Client: The target is a DNA-binding transcriptional ArsR family regulator from Thermomonosporaceae.

Target sequence: MPDQATGGPREAAQLGCGAAVEPPSEKLREFLKGLASEQRQQMLELFAGGVELTVGTVAERLGIGQSNASQQLALLRRGGLLTSRKDGKQVRYRVDTLAVERSLTELQNYLRTCCPPSDTGDG

Starting nanobody: QVQLQESGGGSVQPGGSLTLSCAASGYTRSIWEMGWFRQAPGKENEGVAAIYIITGKTTYADSVKGRFTISRDNAKDTVYLRMNSLKPEDTAIYYCASKAVTDMDGGSERYWGQGTQVTVSS

Backbone model:
Amino acid sequence: MPDQATGGPREAAQLGCGAAVEPPSEKLREFLKGLASEQRQQMLELFAGGVELTVGTVAERLGIGQSNASQQLALLRRGGLLTSRKDGKQVRYRVDTLAVERSLTELQNYLRTCCPPSDTGDG
Amino acid sequence: QVQLQESGGGSVQPGGSLTLSCAASGYTRSIWEMGWFRQAPGKENEGVAAIYIITGKTTYADSVKGRFTISRDNAKDTVYLRMNSLKPEDTAIYYCASKAVTDMDGGSERYWGQGTQVTVSS
Repeated sequence: MPDQATGGPREAAQLGCGAAVEPPSEKLREFLKGLASEQRQQMLELFAGGVELTVGTVAERLGIGQSNASQQLALLRRGGLLTSRKDGKQVRYRVDTLAVERSLTELQNYLRTCCPPSDTGDG
Repeated sequence: QVQLQESGGGSVQPGGSLTLSCAASGYTRSIWEMGWFRQAPGKENEGVAAIYIITGKTTYADSVKGRFTISRDNAKDTVYLRMNSLKPEDTAIYYCASKAVTDMDGGSERYWGQGTQVTVSS
């Protein structure tokens, strides 16, 4: 679970520099929601190596129903973990590498702002 | 390319137990399903049990439910079929099989072992 220090500005005197903490973007929130399921984490394993898969193939390889697979893939797409394209009447999914990288960077920056290091930051 | 090696077959009296093993080698990271088929004399191949590698979900033929258990060694690319309460009708050549990814477009192929004989007789 994320740190409780996710929102609002802190008192300037308590923090020294007085930085305001921005709330997580909607994209970051959806990214975290997409990952917050063991089933969806297992589903992501199918996409290792950059493969592109249909709903039917995902369902087959996990041994789950097509309706369940479709719902879970849509949640991963909403979270920016997967992207999709139409191929005739089928939808094909793959990892959205750039969106994932942006979300990971935003998450790291957000958490570091909530718990900044105690050094002077000469870096 | 995946190679499969079975072991553990043999003869047993009705009511007995055997455990079969299947070790996978080669490009085993591409495997997404492993399982067992059998062929009795004069009969077609029938699926016996399978395990989905990522989820651990198992499936069984109706004729073996409650008697056979498929499992996988998480540290090795090996699956097991524990067969309890064996009956003469379980007599067959048992084949290990796997399904593995073959391309970036979601292609997959099935690979077969050599087979191991299980005989259940008085």

Consultant: All structures and binding effects here are computed, not measured.

Client: Numbering sequentially along each chain, the binder's Trp32 rests against target Glu60 and Arg61, and its Ile54 against target Gln42, Glu45, Leu46 and Leu62. Do W32Y and I54V make it a weaker binder?

Consultant: Yes, predictions make it far weaker than the starting design, our reference. No reliable pose emerges. Both side chains shrink, which may cost packing, but their effects can't be separated.

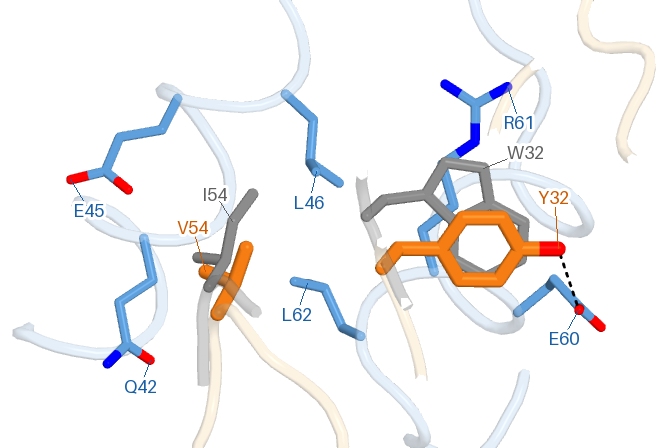
W32Y and I54V near target Leu46, Glu60, Arg61 and Leu62, with old side chains gray, new ones orange and target residues blue. The close-ups each come from a single predicted structure, whose polar contacts are dashed; the discussion ignores those that don't recur across predictions.

Client: What happens to binding with I54K alone, at that same CDR2 contact?

Consultant: It probably deteriorates. The lysine forms a salt bridge with target Glu45 but loses Leu46, suggesting that nonpolar packing is worth more here than a charge pair.

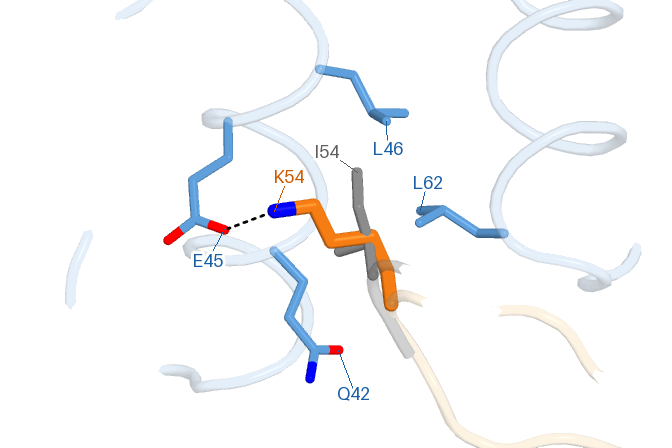
I54K beside target Gln42, Glu45, Leu46 and Leu62.

Client: Binder Tyr52 lies against target Arg61, Leu62 and Gly63, and binder Lys57 hydrogen-bonds to that glycine's backbone. Would Y52D with K57E compromise the hold?

Consultant: Yes, likely severely. The binder has no dependable placement. Two new carboxylates may be unwelcome near backbone carbonyls and target Glu60.

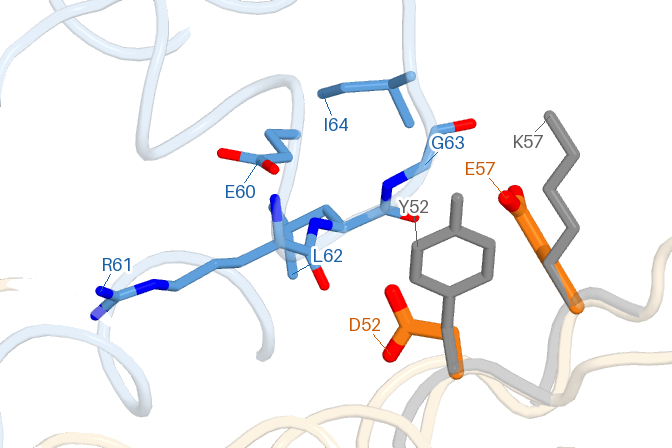
Y52D and K57E overlaid on the reference pose, near target Glu60 through Ile64.

Client: Val101, in the binder's CDR3, only grazes target Arg61. Does V101Y weaken binding?

Consultant: Yes, it is predicted to. The pose becomes uncertain, so contacts offer no explanation, though the ring may be too bulky.

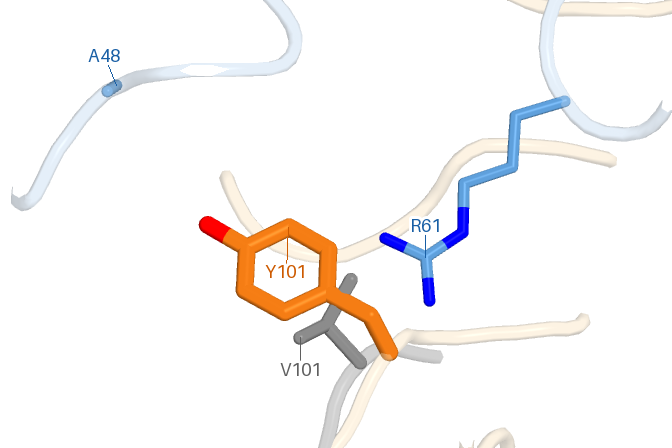
V101Y near target Ala48 and Arg61.

Client: What happens with W32D and K57T, replacing the binder's contacts with target Glu60, Arg61 and Gly63?

Consultant: Binding probably deteriorates sharply, and no convincing pose remains. Trading a broad ring for an acid near target Glu60 could be costly, as could shortening the lysine.

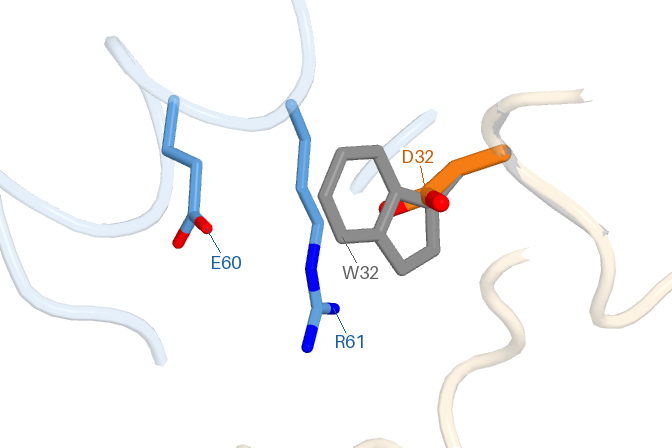
W32D overlaid on the reference pose, beside target Glu60 and Arg61.

Client: Binder Lys99 forms a salt bridge with target Glu60, while binder Ser108 brushes target Arg61. Would K99R with S108D compromise the hold?

Consultant: Unlikely; it would probably tighten, and this design becomes the reference. Arg99 keeps the bridge and Asp108 adds one to target Arg61. Pairing both of these neighboring helix charges plausibly outweighs placing Asp108 near target Glu60.

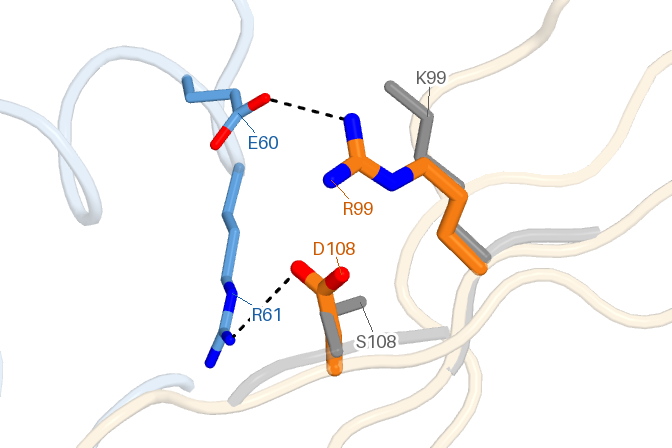
K99R and S108D facing target Glu60 and Arg61.

Client: Does Y52S, removing the ring that covers target Arg61 through Gly63, give a weaker binder?

Consultant: Yes, far weaker in the predictions. Serine hardly reaches target Arg61, and binder Ile54, Thr55 and Lys57 each lose a contact. A long side chain here may help seat the whole CDR2 loop.

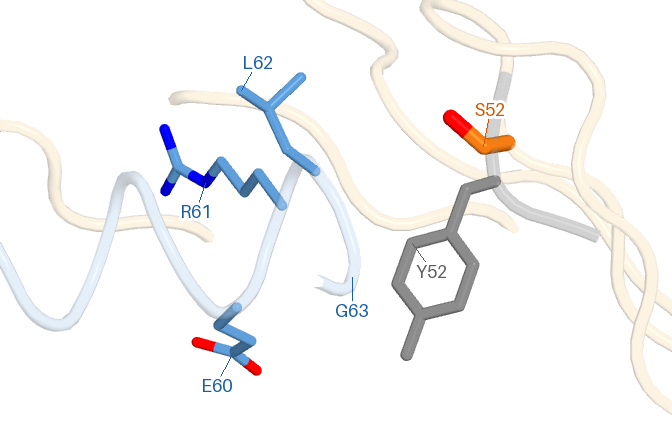
Y52S beside target Glu60 through Gly63.

Client: What happens with I54Y, at the patch around target Leu46 and Leu62, plus R99K at the bridge to target Glu60?

Consultant: Binding probably deteriorates. Tyr54 gains a backbone hydrogen bond to target Gln42 but loses Leu62, and Lys99 scarcely reaches Glu60. Either loss could be responsible.

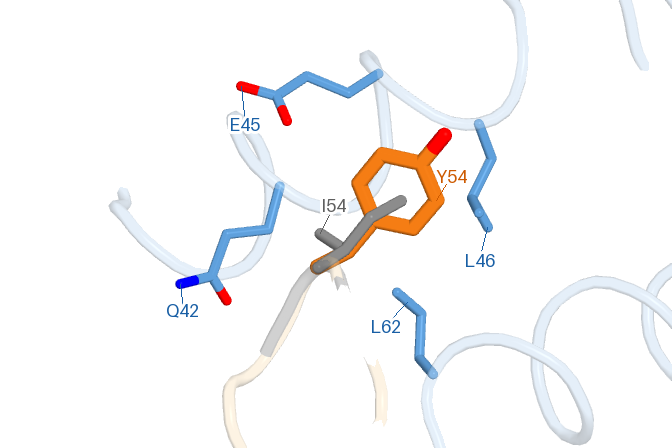
I54Y beside target Gln42, Glu45, Leu46 and Leu62.

Client: Binder Tyr52 and Ile54 both touch target Leu62. Would Y52I with I54W compromise the hold?

Consultant: Yes, likely by a wide margin, with no trustworthy pose. Both replacements are hydrophobic, so shape may matter as much as a nonpolar surface.

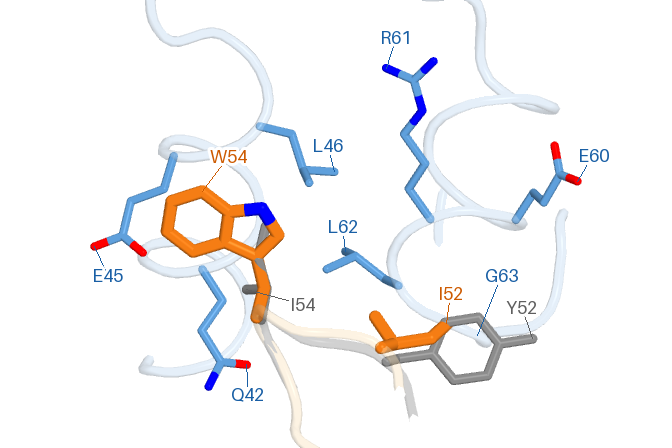
Y52I and I54W near target Glu45, Leu46, Arg61 and Leu62.

Client: Binder Asp103 just skims target Val51. Does D103S weaken binding?

Consultant: No, predicted binding is about unchanged, and the reference stays. Serine skims the same residue. Two like-charge approaches disappear elsewhere, but so does binder Gly107's hydrogen bond to target Arg61, perhaps canceling any benefit.

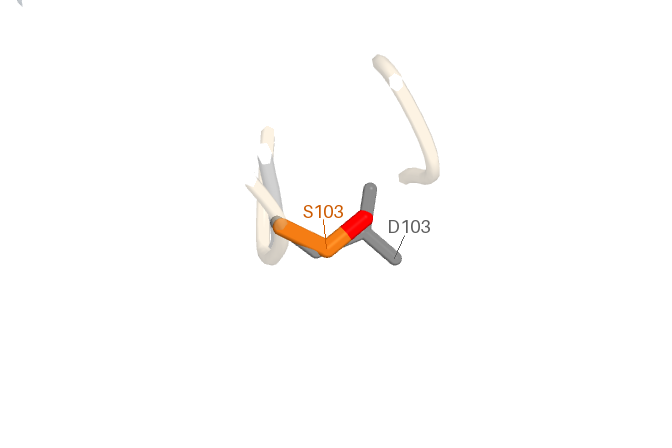
D103S, with no target residue near enough to draw.

Client: What happens with K57V, at the binder's hydrogen bond to target Gly63?

Consultant: Binding probably deteriorates. Valine makes only glancing contact with target Leu62 and Gly63, apparently lacking the reach, and its side chain can't hydrogen-bond.

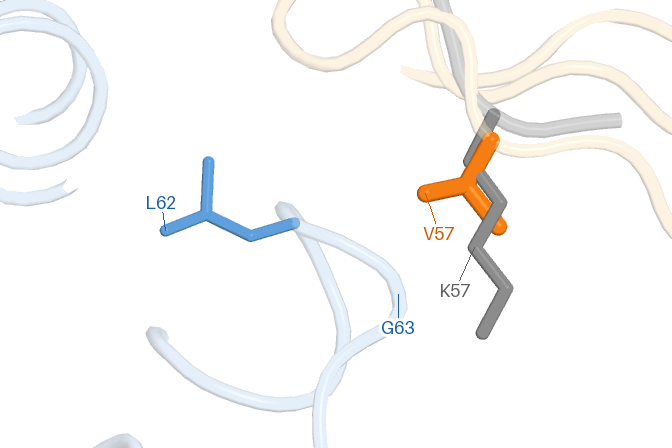
K57V near target Leu62 and Gly63.

Client: Would Y52Q, replacing the ring against target Arg61 through Gly63, compromise the hold?

Consultant: Yes, likely. Glutamine hydrogen-bonds to target Glu60's backbone and touches Leu62, but leaves Arg61 and Gly63. The binder's neighboring CDR2 residues lose the same contacts as with serine, so one new bond seems insufficient.

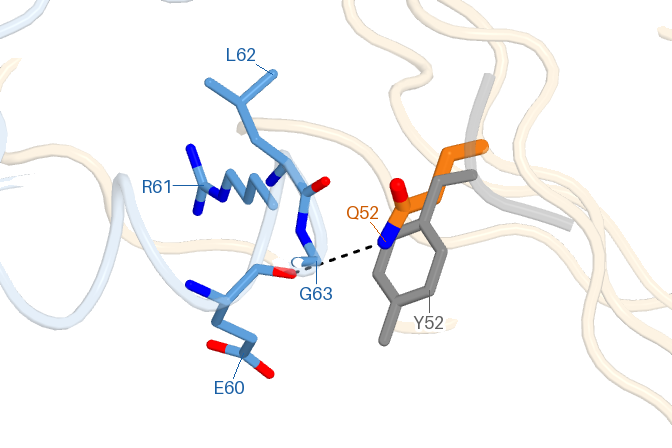
Y52Q beside target Glu60 through Gly63.

Client: The backbones of binder Asp105 and Gly106 hydrogen-bond to target Arg92 and Arg61, respectively. Do D105H and G106N weaken binding?

Consultant: Yes, the design is predicted to be weaker. Neither new residue keeps a steady contact, and binder Met104 and Gly107 lose their backbone bonds to target Glu52 and Arg61. This stretch of CDR3 appears to come loose.

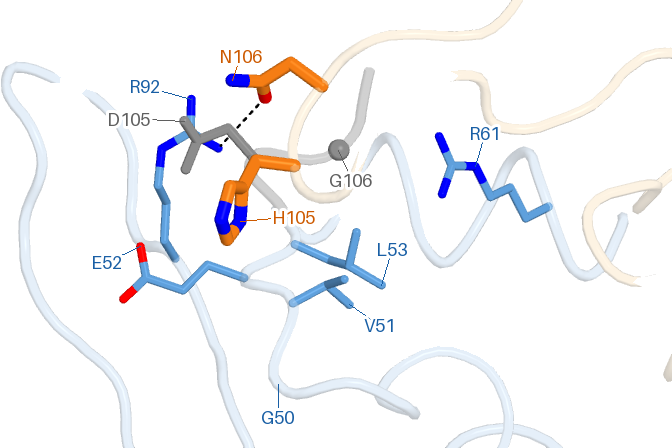
D105H and G106N near target Glu52, Arg61 and Arg92.

Client: What happens with Y52K and G106D, changing the ring beside target Leu62 and the glycine bonded to target Arg61?

Consultant: Binding probably improves, making this the reference. Lys52 hydrogen-bonds to target Glu60's backbone while still packing against Leu62 and Gly63. Asp106 forms a salt bridge with target Arg92 and hydrogen-bonds to target Thr54 and Thr57, a polar site well suited to a carboxylate. Binder Lys57 shifts from target Gly63 to Ile64. Both mutations look useful, but neither is tested alone.

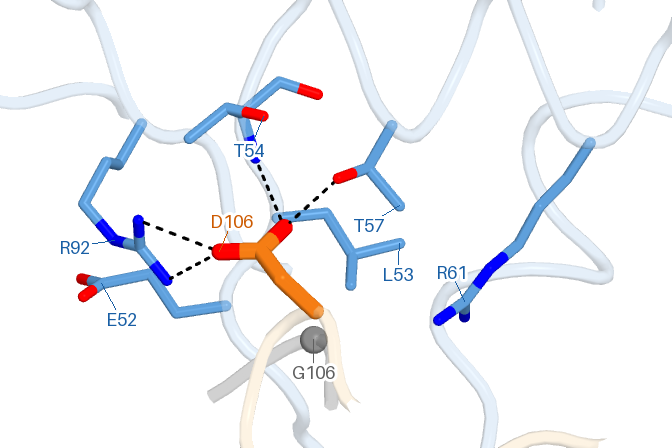
G106D among target Thr54, Thr57, Arg61 and Arg92.

Client: Binder Trp32 covers target Glu60 and Arg61, and binder Asp105 now bonds to target Glu52's backbone despite their like charges. Would W32Y with D105N compromise the hold?

Consultant: Yes, likely. Asn105 keeps that bond without the repulsion, but Tyr32 no longer touches target Glu60, and binder Asp106 loses its bond to target Thr54's backbone. Those losses may outweigh the relief.

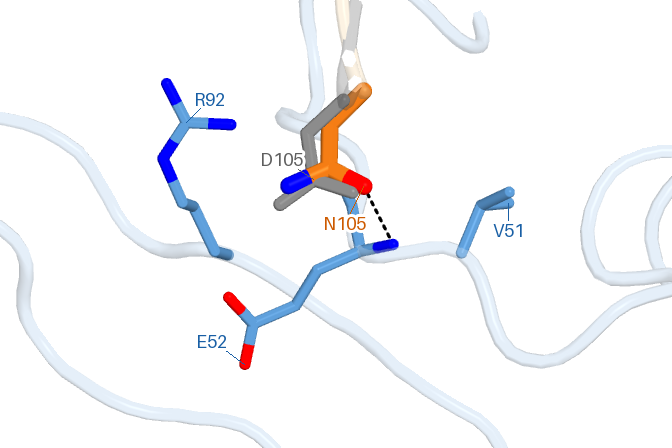
D105N near target Val51, Glu52 and Arg92.

Client: Binder Lys57 now leans on target Ile64. Does K57R weaken binding?

Consultant: No, predicted binding is much the same, so the reference stands. Arginine touches target Gly63 as well as Ile64, and either long, basic side chain seems adequate.

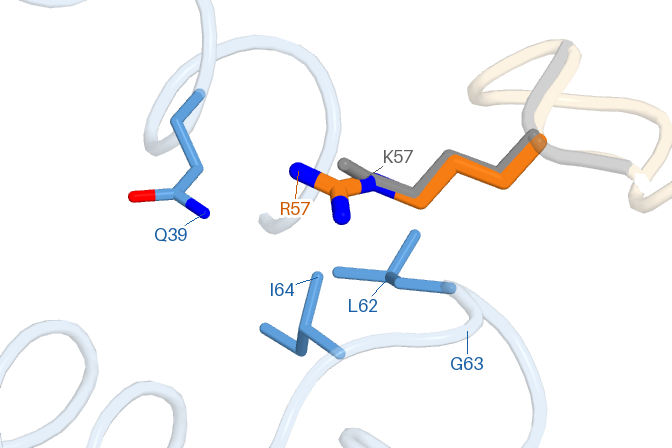
K57R near target Leu62, Gly63 and Ile64.

Client: Binder Thr55 packs against target Leu62 and bonds to its backbone, while binder Gly107's backbone bonds to target Arg61. What happens with T55S and G107A?

Consultant: Binding probably deteriorates greatly, with no credible pose. Removing one methyl group may cost packing, and adding the other may crowd or strain CDR3.

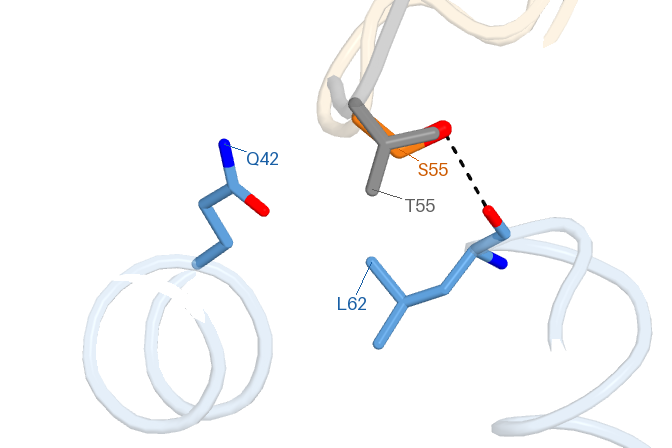
T55S near target Gln42 and Leu62.

Client: In this reference, binder Asp103 has no steady target contact. Would D103S compromise the hold now?

Consultant: Unlikely; it would probably tighten, and the mutation is kept. Serine only brushes target Val51, but binder Met104 gains packing against target Gly50 and Val51, and binder Asp105 no longer sits close to the like charge of target Glu52. The benefit seems indirect and, given the earlier level result, dependent on the surrounding mutations.

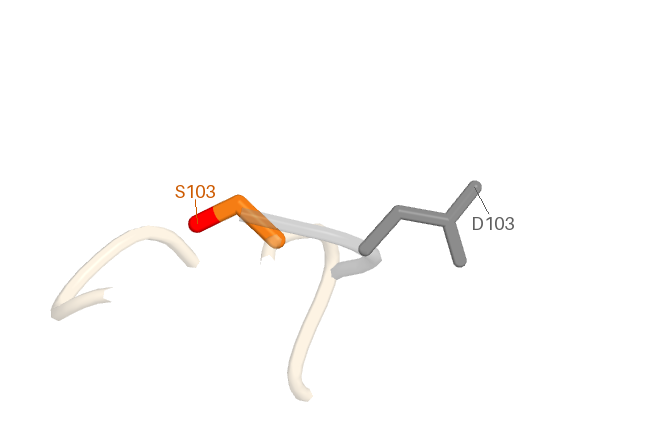
D103S, with no target residue within drawing range.

Client: Which design is best overall?

Consultant: That last one, carrying Y52K, K99R, D103S, G106D and S108D. It has a confidently modelled interface and is predicted to bind far better than the start.

Final sequence: QVQLQESGGGSVQPGGSLTLSCAASGYTRSIWEMGWFRQAPGKENEGVAAIKIITGKTTYADSVKGRFTISRDNAKDTVYLRMNSLKPEDTAIYYCASRAVTSMDDGDERYWGQGTQVTVSS

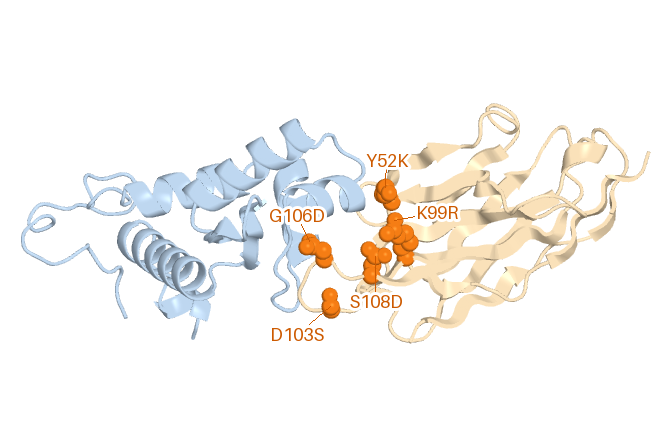
The final complex, with the target pale blue, the binder pale orange and side chains that differ from the start as orange spheres.

Client: So what does this target want from a binder?

Consultant: The predictions favor complementary charges in CDR3: binder Arg99 for target Glu60, Asp108 for target Arg61, and Asp106 for target Arg92 and the nearby threonines. They also favor retaining binder Met104 and Gly107 with their backbone bonds, and a neutral serine at 103 in this setting.

Elsewhere they favor packing: binder Trp32 over target Glu60 and Arg61, Ile54 against target Leu46 and Leu62, and Thr55 on target Leu62. Binder position 52 suits lysine or tyrosine, long enough to reach target Gly63, and 57 suits lysine or arginine.

They disfavor short side chains at binder 52 and 57, lysine at 54 and tyrosine at 101. Designs with an aromatic at 54, or an acid at 32, 52 or 57, also fare poorly, although those mutations appear only in pairs.